The target was the endoribonuclease YoeB from Lactobacillales.

Target sequence: MSQWIIIPHKLVKRDDIPKLEQASLKEDFNEIVAILKENPYSRVRRMEKLNPKNREIYSMRINVQHRVVYTIDKKQKLVKIWSAWSHYEQRVPKK

Starting nanobody (numbered sequentially, not by an antibody scheme): DVQLQASGGGSVQAGGSLRLSCVASQNIDDFYLLGWYRQVPGSQRERVALIVYDKLYYAGSVEGRFTISRDNAKNSIYLQMNNLKPEDSAVYYCRAEDDRGYWGQGTQVTVSS

Predicted complex (target, then binder):
Amino acid sequence: MSQWIIIPHKLVKRDDIPKLEQASLKEDFNEIVAILKENPYSRVRRMEKLNPKNREIYSMRINVQHRVVYTIDKKQKLVKIWSAWSHYEQRVPKK
Amino acid sequence: DVQLQASGGGSVQAGGSLRLSCVASQNIDDFYLLGWYRQVPGSQRERVALIVYDKLYYAGSVEGRFTISRDNAKNSIYLQMNNLKPEDSAVYYCRAEDDRGYWGQGTQVTVSS
Repeated sequence: MSQWIIIPHKLVKRDDIPKLEQASLKEDFNEIVAILKENPYSRVRRMEKLNPKNREIYSMRINVQHRVVYTIDKKQKLVKIWSAWSHYEQRVPKK
Repeated sequence: DVQLQASGGGSVQAGGSLRLSCVASQNIDDFYLLGWYRQVPGSQRERVALIVYDKLYYAGSVEGRFTISRDNAKNSIYLQMNNLKPEDSAVYYCRAEDDRGYWGQGTQVTVSS
């Protein structure tokens, strides 16, 4: 079975990952990416569907402060990570 | 809106080669995902080959036989398909994605034994 392809938004690559590295949280982020590659519906790391729930936006906690915020495209087996460092609402899809 | 024009399909005997092309109506550097998918009637569209940022992904069934590439100057992506097999027969669709996803119209590939 092919794994899910994980696609970080350009701002996650440019901004969030360097911040996670500086805060010594990159390994927690890597663990979440590995989980998402296997099964993005996994109920670990305090996985939640964010409000309003009809947007189908999910999160897994990196720690008490930060979370990986993502959407799932089941048909294409893609997971898009929109944020990994606070203030995710400005990045997630509006429609 | 972005338009994607796919071409290069056709009929070929098993073992043969085809090269698919997809021309975008704008600069392909704007997209973080470029690629090719394929679909046989009655099945879901499946990934064949993707360029995601600078990383290449291939379906296991085509790895080593297909090569995806891009030419930014021509706003084009390509799929070189070598050693074609009957199970490669499908409609091939190109895709480009930024904040939104765009599909080409498809090009039929038919491989006969």

Nothing was measured in a laboratory: every structure and every effect on binding came from a computer model.

## Design 1: Y57→I

The binder's Y57, in CDR2, rested against I5 in a strand of the target. For this binder, Y57→I was predicted to hinder binding. The model could not place the mutant on the target with confidence, so there were no new contacts to examine. Isoleucine is hydrophobic but shorter than tyrosine and branched near the backbone, which suggested that the ring's reach or flat face mattered. The starting nanobody remained the incumbent, the best design so far and the base for the next mutation.

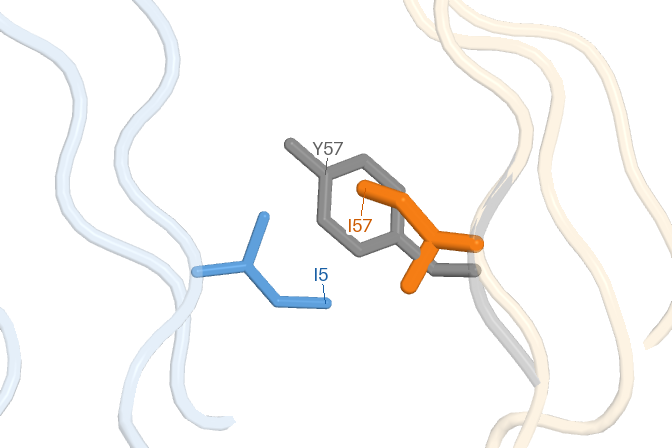
Y57→I beside target I5, with the old side chain in gray, the new one in orange and the target in blue. Dashes in these pictures mark polar contacts in a single prediction; the discussion ignores those that don't recur across predictions.

## Design 2: R95→Q

In CDR3, the binder's R95 only grazed the target's loop residue Q76. The predicted effect of R95→Q on binding was favorable. The glutamine held no stable contact with the target in this model, so contacts did not explain the gain. Shedding a bulky, positive side chain near a lysine-rich surface may have helped in this particular background. The Q95 design became the incumbent.

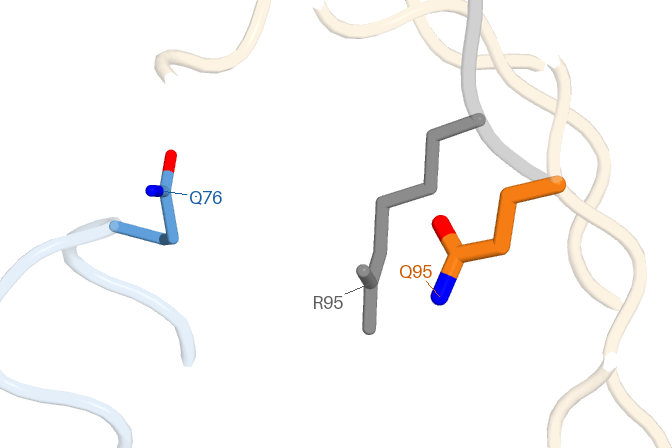
R95→Q, shown with Q76 of the target.

## Design 3: L33→Y

The binder's L33, in CDR1, lay against I7 on the same target strand as I5. Following L33→Y, the binder was expected to hold the target about as tightly as the incumbent. The tyrosine also lay against I7, so the larger ring apparently did the job that leucine had already been doing. L33 was kept.

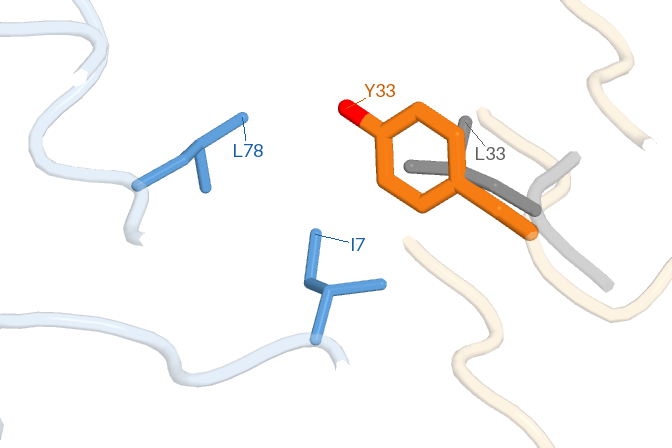
L33→Y, shown with target residues I7 and L78.

## Design 4: Y57→K

This mutation put a flexible, charged side chain where the binder's Y57 met target I5. Y57→K made predicted binding far weaker, and it was discarded. No reliable bound arrangement emerged, which left the cause open to inference. Both isoleucine and lysine removed the aromatic ring, but lysine also brought a charge to a hydrophobic contact, a plausible reason for its larger penalty.

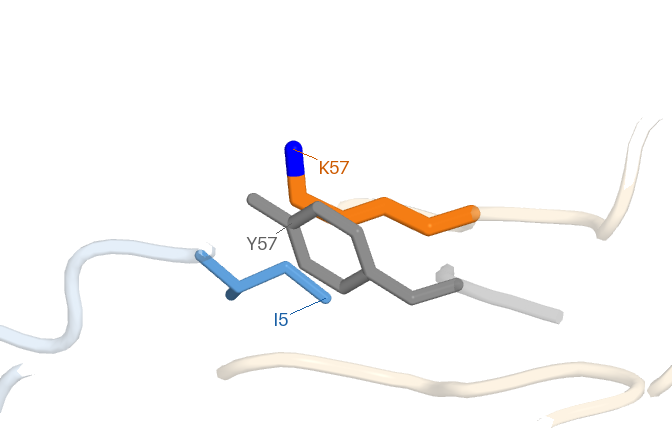
Y57→K next to the target's I5.

## Design 5: Y32→E

In the incumbent, Y32 of CDR1 leaned on target I7. For this binder, Y32→E helped binding, according to the model. The glutamate packed against target H9, accepted a hydrogen bond from the backbone of target K10 and formed a salt bridge with target K80. Nearby, the backbone of binder D98 gained a hydrogen bond to K80, while binder E97 lost its salt bridge to that lysine and binder Y53 stopped packing against K10.

A carboxylate can pair with both a lysine's charge and a backbone amide, so it probably suited this basic patch better than the ring had. E32 joined Q95 in the new incumbent.

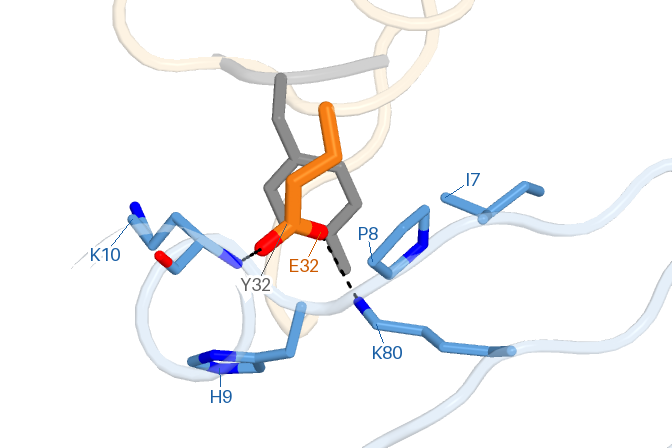
Y32→E among target residues I7, P8, H9, K10 and K80.

## Design 6: I28→V

The binder's I28, in CDR1, had no lasting contact with the target. The computed effect of I28→V on binding was negligible. Valine made no lasting contact either, and trimming a methyl group away from the interface presumably changed little for the target. The incumbent kept I28.

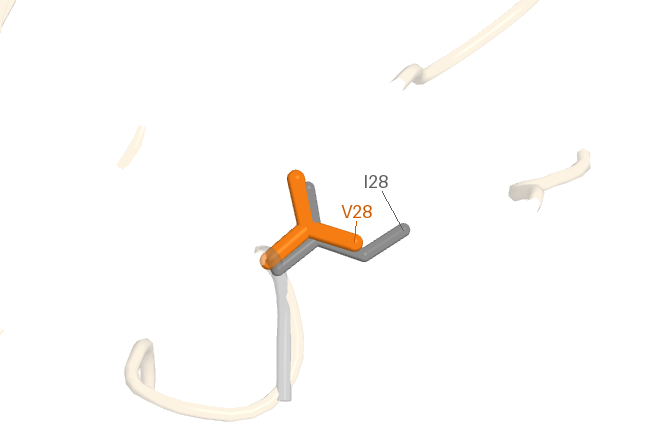
I28→V, with no target residue near enough to be drawn.

## Design 7: G101→S

G101 sat in the binder's CDR3 without steadily touching the target. Following G101→S, modelled binding was about as tight as the incumbent's. The serine found no partner of its own, although the salt bridge between binder E97 and target K80 reappeared. Its return without a gain hinted that this bridge was worth little once E32 engaged the same lysine. G101 was retained.

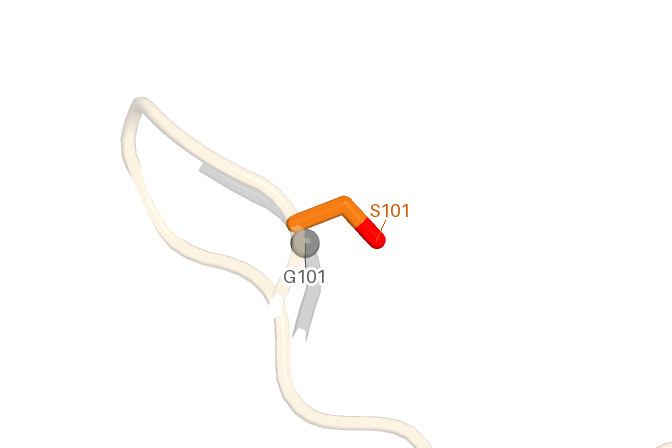
G101→S, with no part of the target close enough to appear.

## Design 8: Q95→R

The incumbent's Q95 had no steady partner on the target, and this mutation restored the starting arginine. Q95→R made no appreciable difference to predicted binding. The arginine again brushed target Q76, and binder L33 picked up a contact with target L78.

The earlier advantage of glutamine therefore seemed to depend on context. Perhaps the negative charge added at E32 had made a positive one at position 95 easier to tolerate. The incumbent stayed as it was, with Q95.

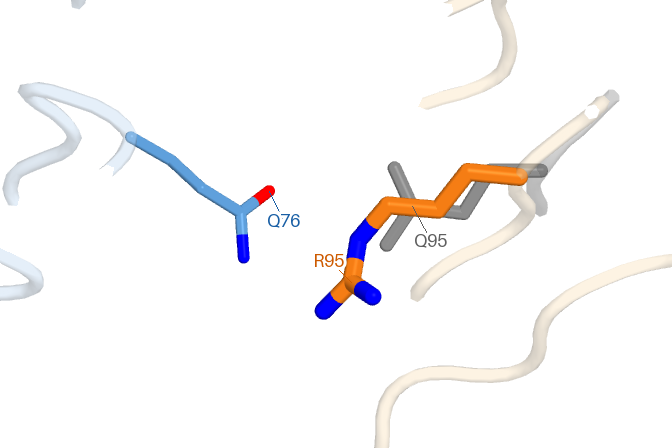
Q95→R alongside target Q76.

## Design 9: E97→L

By this point the binder's E97, in CDR3, made only glancing contact with target K80. For this binder, E97→L was predicted to help binding. The leucine packed against K80, and other contacts formed around it: binder E32 met target I7, binder L33 met target L78, and the framework residue Y37 hydrogen-bonded to target Q76.

A lysine has a hydrocarbon stem as well as a charged tip. With E32 already pairing with the tip, a nonpolar neighbor for the stem was probably more useful than another acid. The design carrying E32, Q95 and L97 became the incumbent.

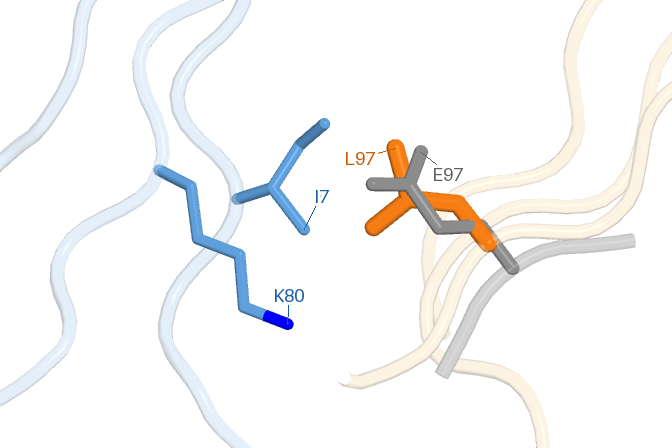
E97→L, shown with I7 and K80 of the target.

## Design 10: G101→S with L97

The binder's G101 still had no stable target contact in the new incumbent. The predicted effect of G101→S was again essentially null. The serine did not engage the target, and binder L97 no longer packed against target K80. That this loss carried no clear cost suggested that leucine's benefit did not rest on that contact alone. Serine was not adopted.

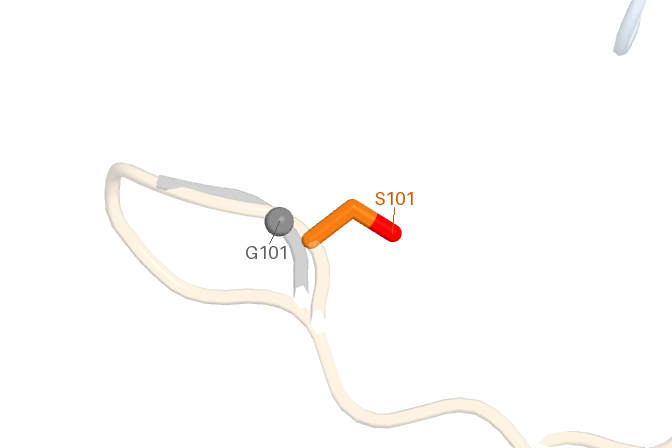
G101→S, with no target residue within drawing range.

## Design 11: I28→V with L97

I28 in the binder's CDR1 likewise remained without a steady partner. Following I28→V, the binder was predicted to bind about as tightly as the incumbent. Valine stayed off the target, and the contact between binder E32 and target I7 dropped away. In both backgrounds, position 28 seemed indifferent to the choice between these similar side chains, and I28 stayed.

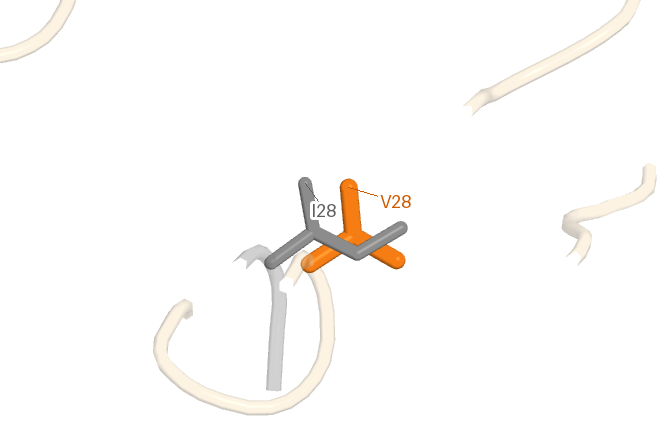
I28→V, with the target too distant to be shown.

## Design 12: R100→N

R100 carried a positive charge in the binder's CDR3 but made no persistent contact with the target. R100→N left computed binding about the same, and the asparagine made no such contact either. Removing a positive charge was evidently not enough in itself to improve the fit to this basic site. The incumbent retained R100.

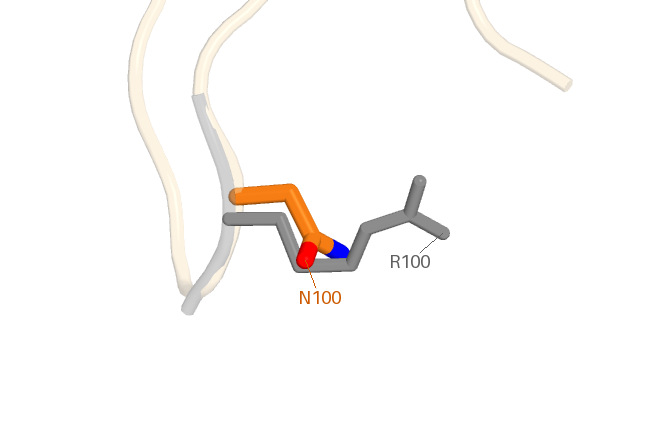
R100→N, with no target residue close enough to include.

## Design 13: D30→W

The binder's D30, in CDR1, hydrogen-bonded through its backbone to K10 in a target helix. For this binder, D30→W was roughly neutral in the prediction. The tryptophan packed against K10, and binder E32 gained a salt bridge to the same lysine. However, E32 lost contact with target I7, binder Y37 lost its hydrogen bond to target Q76, and binder L97 slipped off target K80. The gains and losses may simply have cancelled, and D30 was kept.

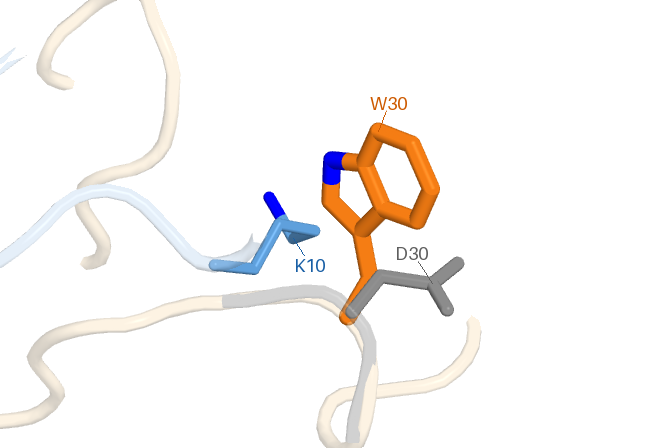
D30→W beside the target's K10.

## Design 14: Y58→F

Y58 followed Y57 in the binder's CDR2 but, unlike its neighbor, had no steady contact with the target. The modelled effect of Y58→F on binding was close to nil. Phenylalanine found no partner either, and binder E32 lost its packing against target I7. The deleted hydroxyl apparently contributed little to the interface. The incumbent was unchanged.

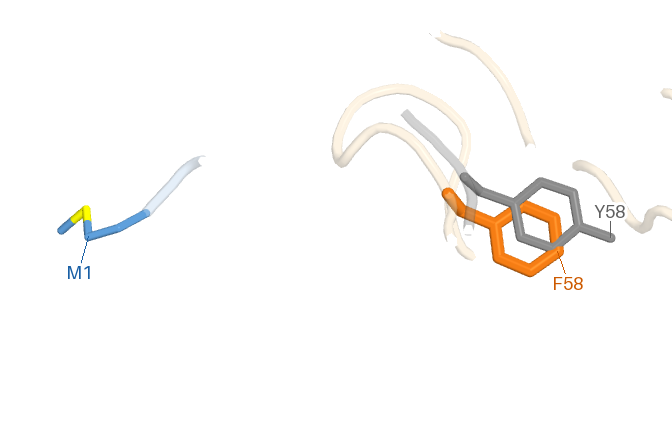
Y58→F, shown with target M1.

## Design 15: D98→T

In CDR3, the binder's D98 used its backbone to hydrogen-bond to target K80. Following D98→T, expected binding was on a par with the incumbent's. Threonine preserved that bond. Elsewhere, target K10 gained a hydrogen bond from the backbone of binder D29 and packing from binder Y53, while binder L97 lost its packing against K80. A main-chain bond can survive a change of side chain, which probably explained the tolerance. D98 was retained.

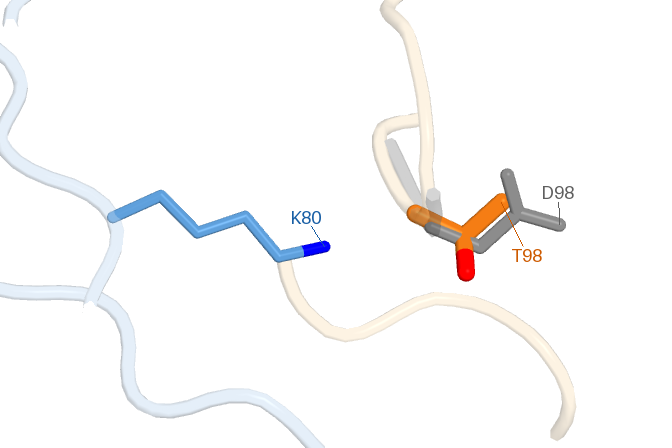
D98→T next to K80 of the target.

## Design 16: Y53→K

The binder's Y53, in CDR2, hydrogen-bonded to the backbone of target P8 and K10 and packed against target P8 and K13. Y53→K made predicted binding far weaker. The lysine merely skimmed K13, and the hydrogen bonds and close packing were gone. It likely also suffered repulsion from the target's K10 and K13. The incumbent kept its tyrosine.

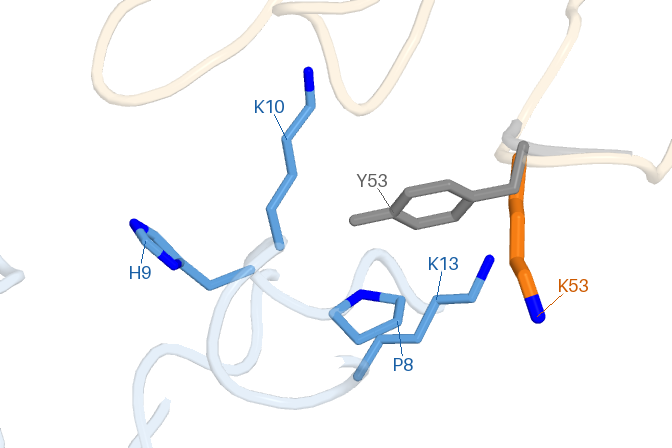
Y53→K among target residues P8, H9, K10 and K13.

## Design 17: Y53→S

Serine offered a hydroxyl, like the one binder Y53 presented to the target backbone, without the ring that lay against P8 and K13. For this binder, Y53→S was computed to hinder binding. The serine only grazed P8 and K13 and formed none of the backbone hydrogen bonds, and binder L97 came away from target K80.

The ring probably served both as a packing surface and as a spacer that delivered the hydroxyl. Serine's lack of a positive charge could explain why it cost less than lysine. The mutation was not carried forward.

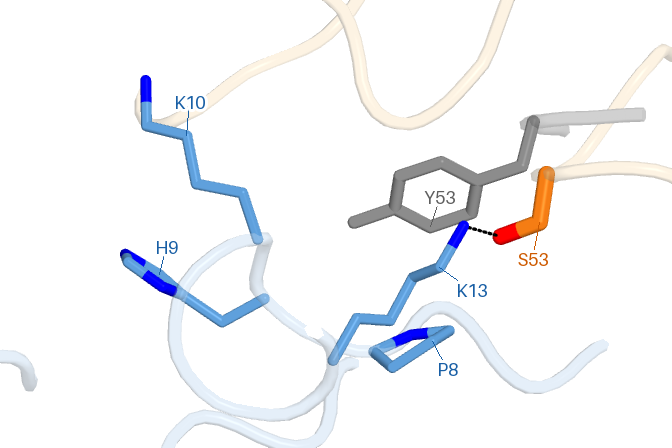
Y53→S, shown with the target's P8, H9, K10 and K13.

## The resulting binder

The best design overall was design 9, which carried Y32→E + R95→Q + E97→L. It was predicted to bind far better than the starting nanobody, although the model was only moderately confident of its interface.

Final sequence: DVQLQASGGGSVQAGGSLRLSCVASQNIDDFELLGWYRQVPGSQRERVALIVYDKLYYAGSVEGRFTISRDNAKNSIYLQMNNLKPEDSAVYYCQALDDRGYWGQGTQVTVSS

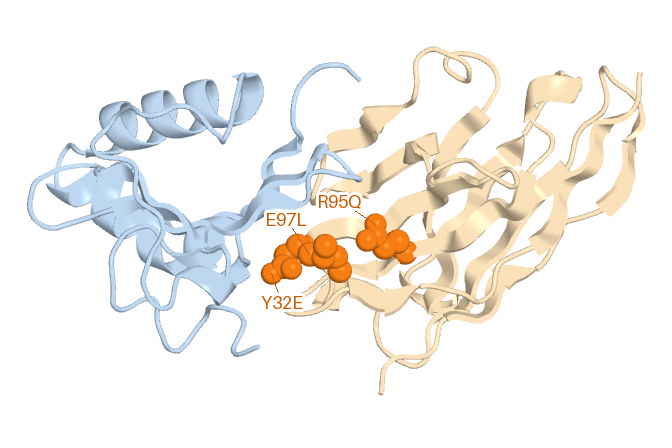
The whole final complex, with the target in pale blue, the binder in pale orange and the side chains from Y32→E + R95→Q + E97→L as orange spheres.

## What the target wanted from a binder

The predictions favored keeping tyrosine at binder positions 53 and 57, where every replacement tried was worse. Y53 combined ring packing against target P8 and K13 with hydrogen bonds to the target backbone, and Y57 covered target I5. Binder R47 also lay against I5, while L33 and V52 covered target I7. Leucine and tyrosine served about equally at position 33.

Around target K80, the model preferred a mixture of charge and nonpolar surface: glutamate at binder position 32, which also reached the backbone of target K10, and leucine at position 97. In the final model, binder D99 formed another salt bridge to K80 and touched target H9 and W82, while binder Y37, R47, Q95 and W103 gathered around target Q76. Of these, only position 95 was varied, and its preference for glutamine depended on the background.

The changes to avoid were those that removed the ring at position 53 or 57, above all in exchange for lysine. The mutations tried at positions without steady contacts (28, 58, 100 and 101), or at those bonding through the backbone (30 and 98), offered no clear predicted gain. Overall, the predictions favored a binder that kept its aromatic anchors, covered the target's strand isoleucines and gave K80 both an acidic partner and a hydrophobic neighbor.